# Side-chain substitutions in a minibinder against ribosomal protein bS18

The starting design is an 88-residue minibinder that rests its second and fourth helices against its target, small ribosomal subunit protein bS18. All structures and effects described here are computed, and none has been confirmed by experiment.

Target sequence: MARVNRKEFTAKLKAEEIDYKRLDVLSRFLTPIGKIEPARRTGASRTQQTRIVRAIKRARYLGLLPYTINDTR

Starting design: MSGVKREAEEILRKYSNKYRFLSALIALFFKFAKLVKTEEELEKIGETLRPVYLAFMERIGEGEGAERKAKYAISPMIKEALRKKAAQ

On binder helix 2, Tyr19, Leu22 and Ile26 gather around target Leu23, Ser23 hydrogen bonds to the nearby target backbone, and Phe30 lies against target Lys21. On helix 4, Tyr72, Pro76 and Glu80 run from target Gly63 past Leu62 to Tyr20 and Arg58. Binder Arg20 and Lys84 sit near like charges, target Arg28 and Lys21 respectively. All substitutions are in the binder, and each mutant is built on the best design so far.

## 1. Y19R

Tyr19, on helix 2, lies against target Leu23, Ser27 and Leu65. With arginine in its place, computed binding goes down sharply. The mutant has no reliably predicted placement, probably because a flexible, charged side chain covers this largely nonpolar patch less well than an aromatic ring.

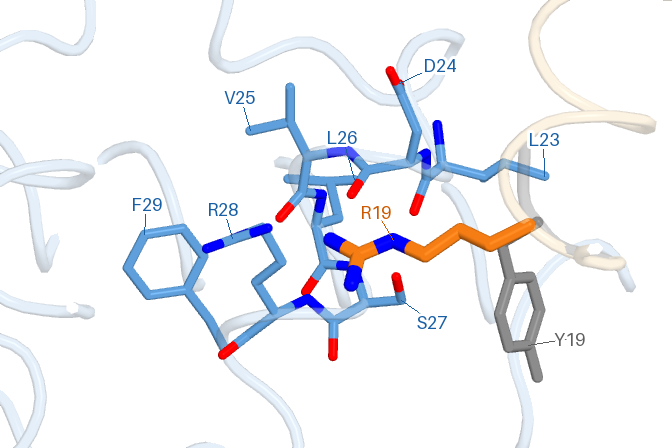
Y19R is laid onto the earlier design's pose, with the old side chain in gray, the new one in orange and target residues, including Leu23 and Ser27, in blue. The close-ups each come from a single predicted structure, whose polar contacts are dashed; the discussion ignores those that don't recur across predictions.

## 2. E80K and K84Q

On helix 4, Glu80 touches and hydrogen bonds to target Tyr20 and forms a salt bridge with target Arg58, while Lys84 sits near target Lys21. Changing them to lysine and glutamine sends computed binding down, and the docking becomes uncertain. Reversing a charge beside target Arg58 may cost more than any repulsion relieved at position 84, although the effects are not separated.

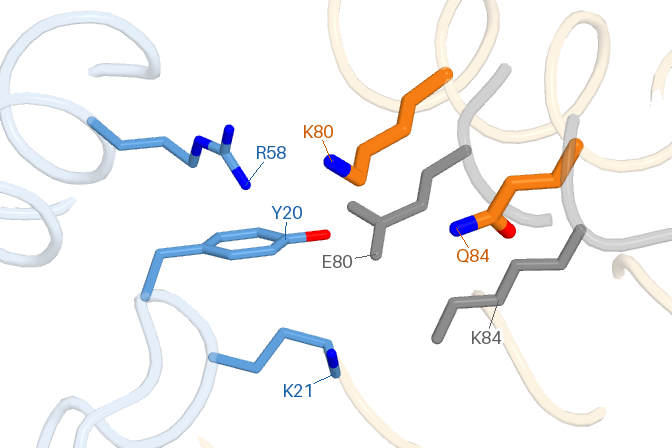
E80K and K84Q are shown with target Tyr20, Lys21 and Arg58.

## 3. E80M

Here Glu80 alone changes, trading the carboxylate that engages target Tyr20 and Arg58 for neutral methionine. Computed binding goes down, and the new contacts cannot be assigned with confidence. Because no positive charge is added, the result suggests that the acid itself is useful on this basic surface.

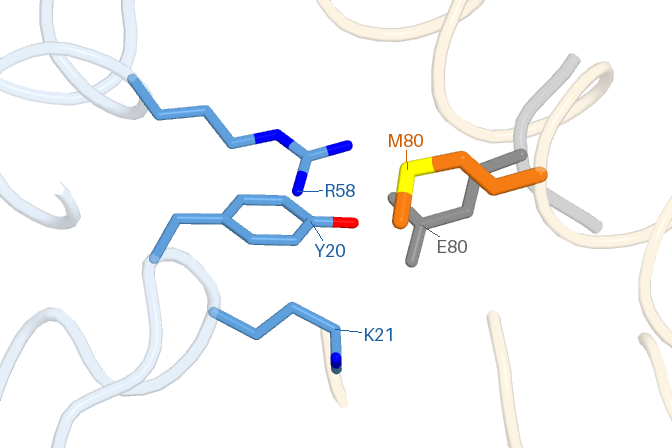
E80M appears beside target Tyr20, Lys21 and Arg58.

## 4. Y19M and L22K

Methionine replaces Tyr19 and lysine replaces Leu22, helix 2 neighbors that both touch target Leu23. Computed binding goes down, so the starting design remains the best design so far. No dependable arrangement of the complex emerges. Losing the ring or bringing a charge to a nonpolar contact could each be responsible.

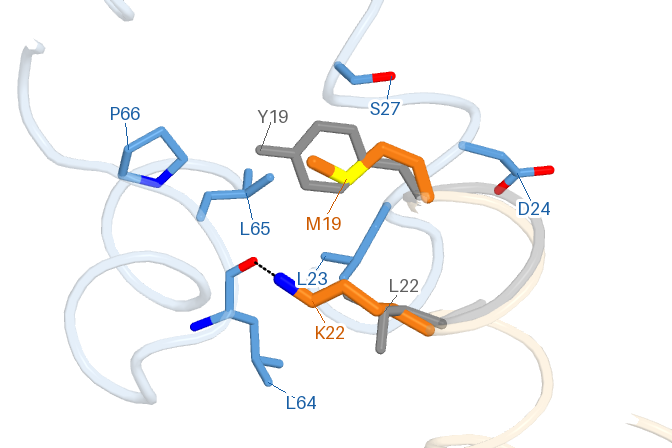
Y19M and L22K are shown with target residues including Leu23, Ser27, Leu64 and Leu65.

## 5. Y72K

Tyr72, on helix 4, rests on Gly63 in a target loop. When it becomes lysine, computed binding goes up by a large margin, and the substitution is carried forward. Lys72 lies against target Leu62 instead. Its slender, flexible chain may fit this edge of the site more easily than a rigid ring.

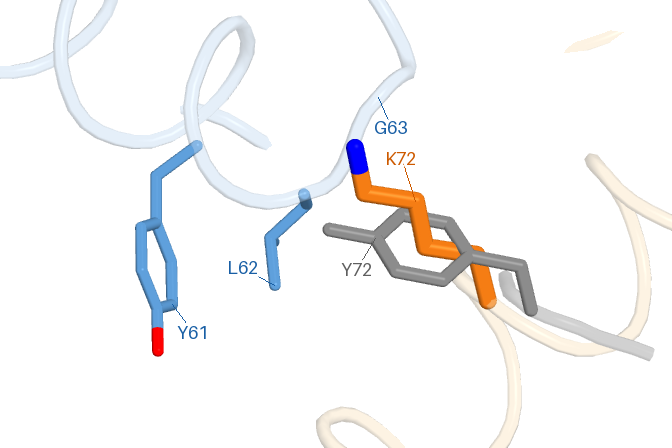
Y72K is shown near target Tyr61, Leu62 and Gly63.

## 6. S23T

Binder Ser23, on helix 2, hydrogen bonds to the backbone of target Leu23 and Asp24 and to the Asp24 side chain. Threonine takes computed binding up strongly and joins Lys72 in the best design so far. Thr23 preserves those bonds and also touches target Arg22. The added methyl group probably fills a little space and steadies the hydroxyl.

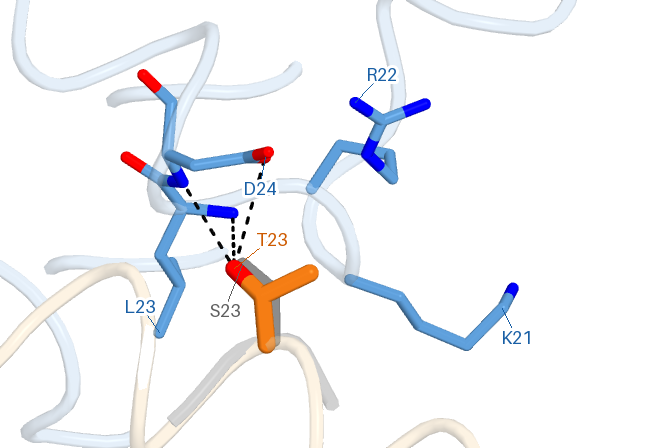
S23T is shown against target Lys21, Arg22, Leu23 and Asp24.

## 7. V4L

Val4, on helix 1, has no lasting contact with the target. On its replacement with leucine, computed binding goes down steeply. Leu4 also makes no steady contact, but the interface shifts: binder Ile26 gains target Leu23, Met77 leaves target Tyr20, and Glu80 loses the salt bridge it makes at this stage with target Lys21. The effect appears indirect, and the contacts do not reveal its cause.

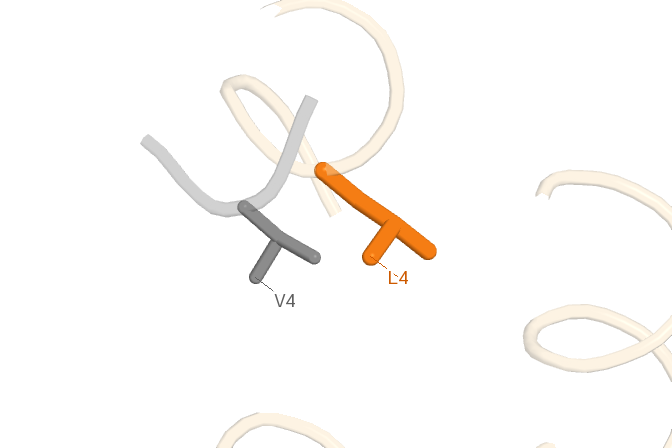
V4L is shown with no target residue near enough to draw.

## 8. I26W

In the best design so far, Ile26 on helix 2 leans on target Lys21. Substituting tryptophan drives computed binding far down and leaves the binder without a well-defined position. The large indole ring is probably too bulky for the space between the helix and the target.

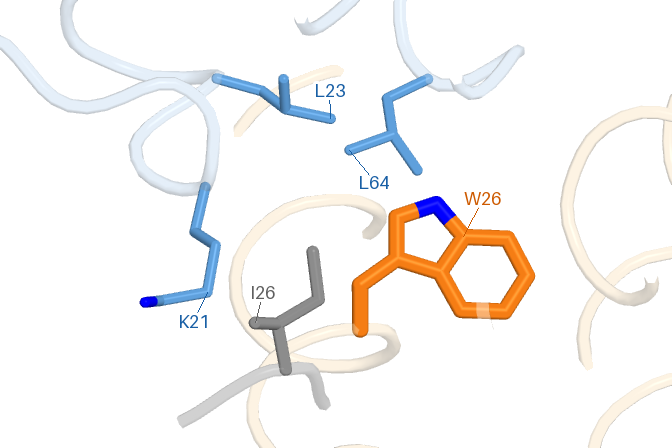
I26W appears with target Lys21, Leu23 and Leu64.

## 9. Y19H

This mutant puts histidine where Tyr19 meets target Leu23, Ser27 and Leu65. Computed binding goes down markedly, and the predicted placement is unreliable. Aromatic character alone seems insufficient, since the smaller, more polar imidazole is likely a poor partner for the target's leucines.

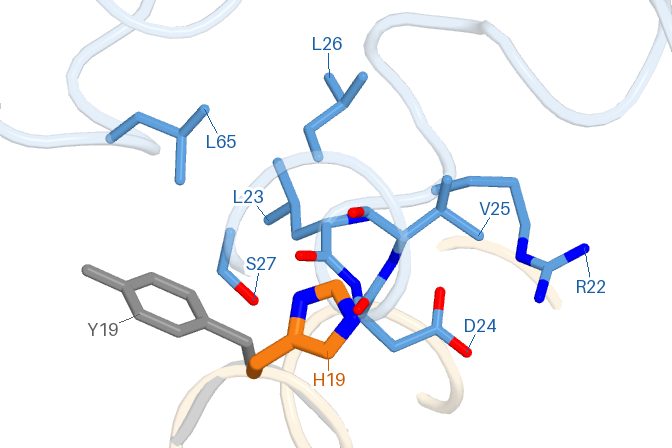
Y19H is overlaid on the earlier design's pose, near target Leu23, Ser27 and Leu65.

## 10. L22W and T23E

Binder Leu22, which touches target Leu23, becomes tryptophan, and binder Thr23, which hydrogen bonds to target Leu23 and Asp24, becomes glutamate. Computed binding goes down a long way, with no trustworthy docking. Glutamate removes the hydroxyl and may repel target Asp24, while tryptophan may crowd the site. Neither can be blamed alone.

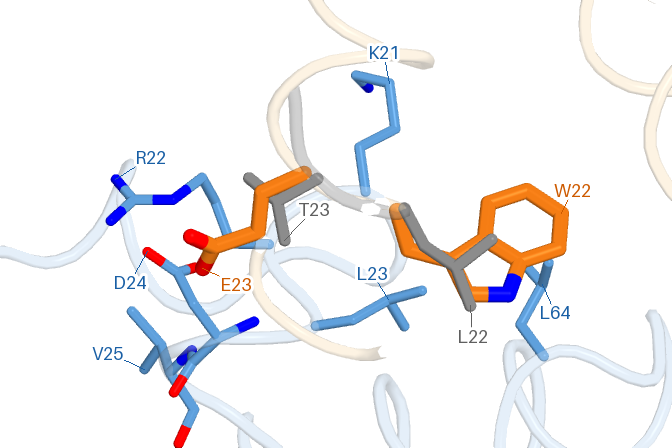
L22W and T23E are laid onto the earlier design's pose, with target Arg22, Leu23, Asp24 and Leu64 among the residues drawn.

## 11. Y19Q and I26Y

Glutamine replaces Tyr19 over target Leu23, Ser27 and Leu65, and tyrosine replaces Ile26 beside target Lys21. Together they bring computed binding down heavily, and the geometry of the complex is unresolved. Added polarity at position 19 and added bulk at position 26 are both plausible causes, in line with the earlier single substitutions.

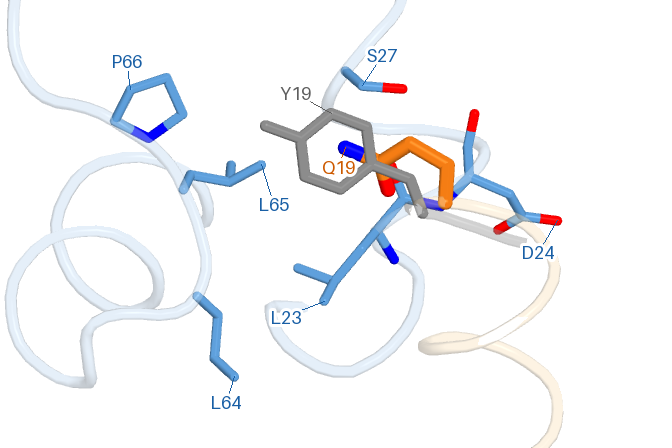
Y19Q is placed on the earlier design's pose beside target Leu23, Ser27, Leu65 and their neighbors.

## 12. Y19G

Glycine removes the side chain with which Tyr19 reaches target Leu23, Ser27 and Leu65. Computed binding goes down greatly, and no clear binding arrangement is predicted. Glycine can loosen a helix, but the simplest reading of all the mutants at this position is that none reproduces tyrosine's broad packing surface.

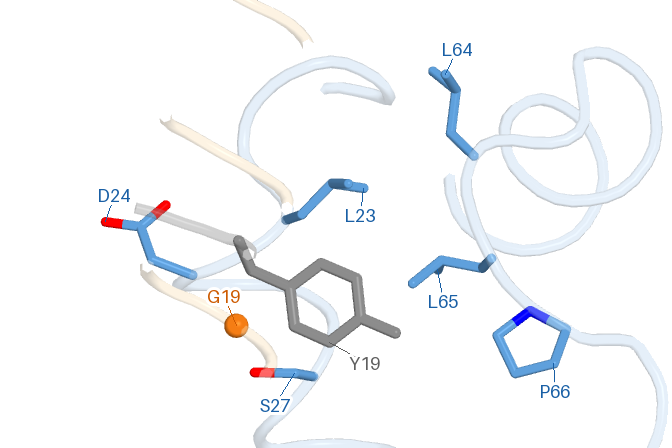
Y19G is shown with target residues including Leu23, Ser27, Leu65 and Pro66.

## 13. K69R and P76Y

On helix 4, Lys69 only grazes target Leu62 and Gly63, and Pro76 sits against target Leu62. With arginine and tyrosine at these positions, computed binding goes up, and both are retained alongside Thr23 and Lys72.

Arg69 settles on target Gly63. Tyr76 spans target Tyr20, Arg58 and Leu62 and hydrogen bonds to that arginine, while binder Glu80 gains packing against target Tyr20. The ring plausibly fills space that proline leaves open, and removing proline may also steady the helix, but this mutant does not divide the credit between the substitutions.

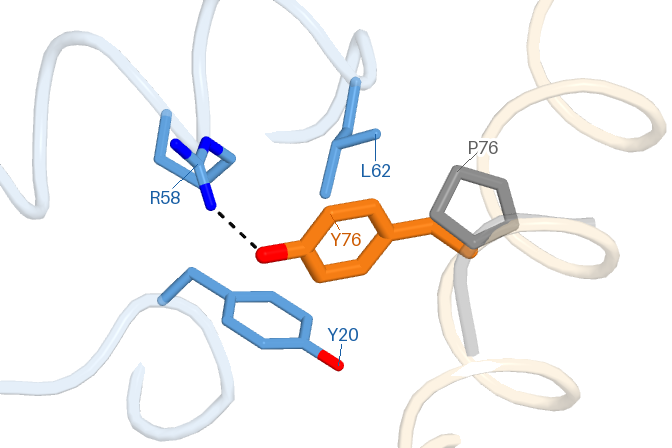
P76Y is shown among target Tyr20, Arg58 and Leu62.

## 14. R69F and K72L

Arg69 contacts target Gly63, and Lys72 now lies along target Tyr61 and Leu62, hydrogen bonding to the Tyr61 backbone. Exchanging them for phenylalanine and leucine moves computed binding down. Phe69 meets target Leu62 and Gly63, but Leu72 merely brushes target Tyr61 and Leu62. The loss of lysine's reach and hydrogen bond is a likely reason, though Phe69 may contribute.

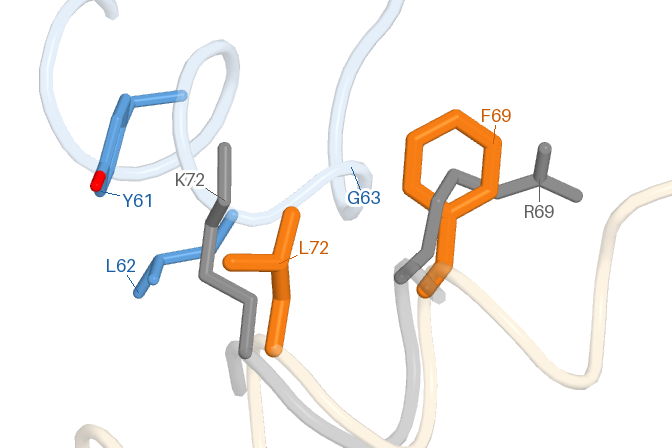
R69F and K72L appear with target Tyr61, Leu62 and Gly63.

## 15. L22F and Y76A

Binder Leu22, now touching target Leu23 and Leu64, becomes phenylalanine, and Tyr76, which bridges target Tyr20, Arg58 and Leu62, becomes alanine. Computed binding goes down sharply.

Phe22 retains only target Leu23, and Ala76 only target Leu62. Binder Arg69 and Lys72 lose target Gly63 and Tyr61 respectively, and binder Arg83 approaches the like charge of target Arg58. Ile26 gains contact with target Leu23 and Glu80 pairs with target Arg58, evidently without compensating. Removing the ring may let helix 4 shift, although a cost from Phe22 cannot be excluded.

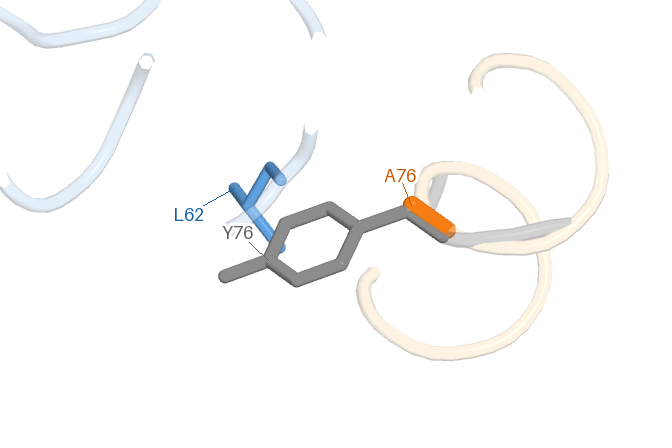
Y76A is shown beside target Leu62, with the old binder laid onto the new pose.

## 16. V4L and A70Y

Val4 on helix 1 and Ala70 on helix 4, neither in steady contact with the target, become leucine and tyrosine. Computed binding is essentially unchanged, and the pair is not kept. Neither new side chain engages the target consistently. The earlier penalty for V4L therefore seems to depend on context, with either Tyr70 or the intervening helix 4 substitutions possibly offsetting it.

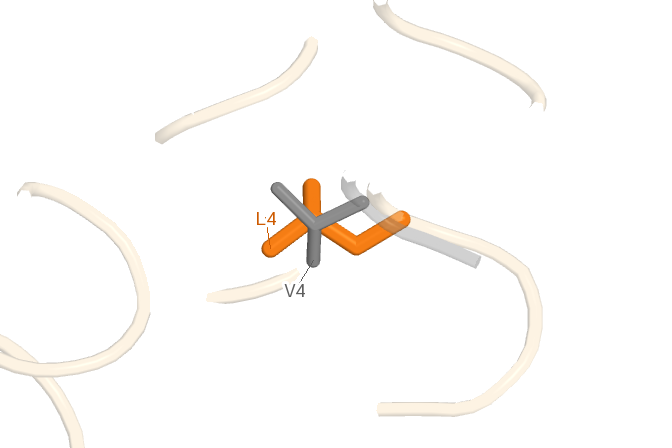
V4L is drawn without target residues, as none lies close enough.

## The final design

The best design overall is mutant 13, which carries S23T, K69R, Y72K and P76Y. Its computed binding is far above that of the start, and its interface is predicted with confidence.

Final sequence: MSGVKREAEEILRKYSNKYRFLTALIALFFKFAKLVKTEEELEKIGETLRPVYLAFMERIGEGEGAERRAKKAISYMIKEALRKKAAQ

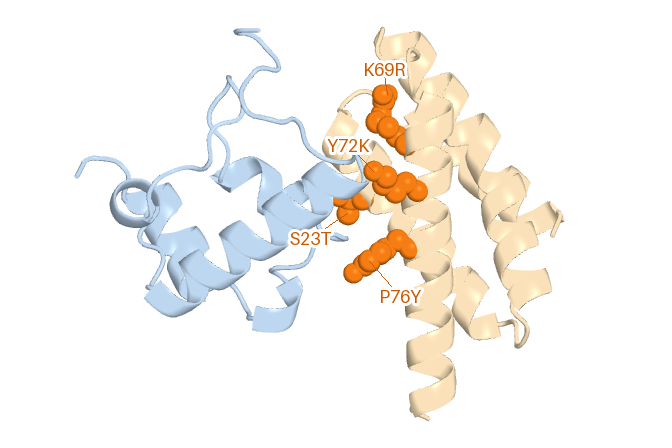
The whole final complex shows the target in pale blue and the binder in pale orange, with side chains that differ from the start as orange spheres.

## What the target wants from a binder

On helix 2, the predictions favor tyrosine at position 19, covering target Leu23, Ser27, Leu65 and Pro66. Position 23 favors a small hydroxyl side chain, threonine over serine, for hydrogen bonds to the backbone of target Leu23 and Asp24. Medium-sized aliphatic residues suit positions 22 and 26 beside target Leu64, although Leu22 is varied only in paired substitutions.

On helix 4, they favor lysine at position 72, reaching the backbone of target Tyr61, and glutamate at position 80, near target Tyr20, Lys21 and Arg58. Tyrosine at position 76, bridging target Tyr20, Arg58 and Leu62, is favored in combination with arginine at position 69.

The predictions argue against replacing Tyr19 with smaller, more polar or charged residues, putting large rings at position 26, and removing the acid at position 80. Paired substitutions also caution against an acid facing target Asp24, leucine at position 72 and a very small residue at position 76.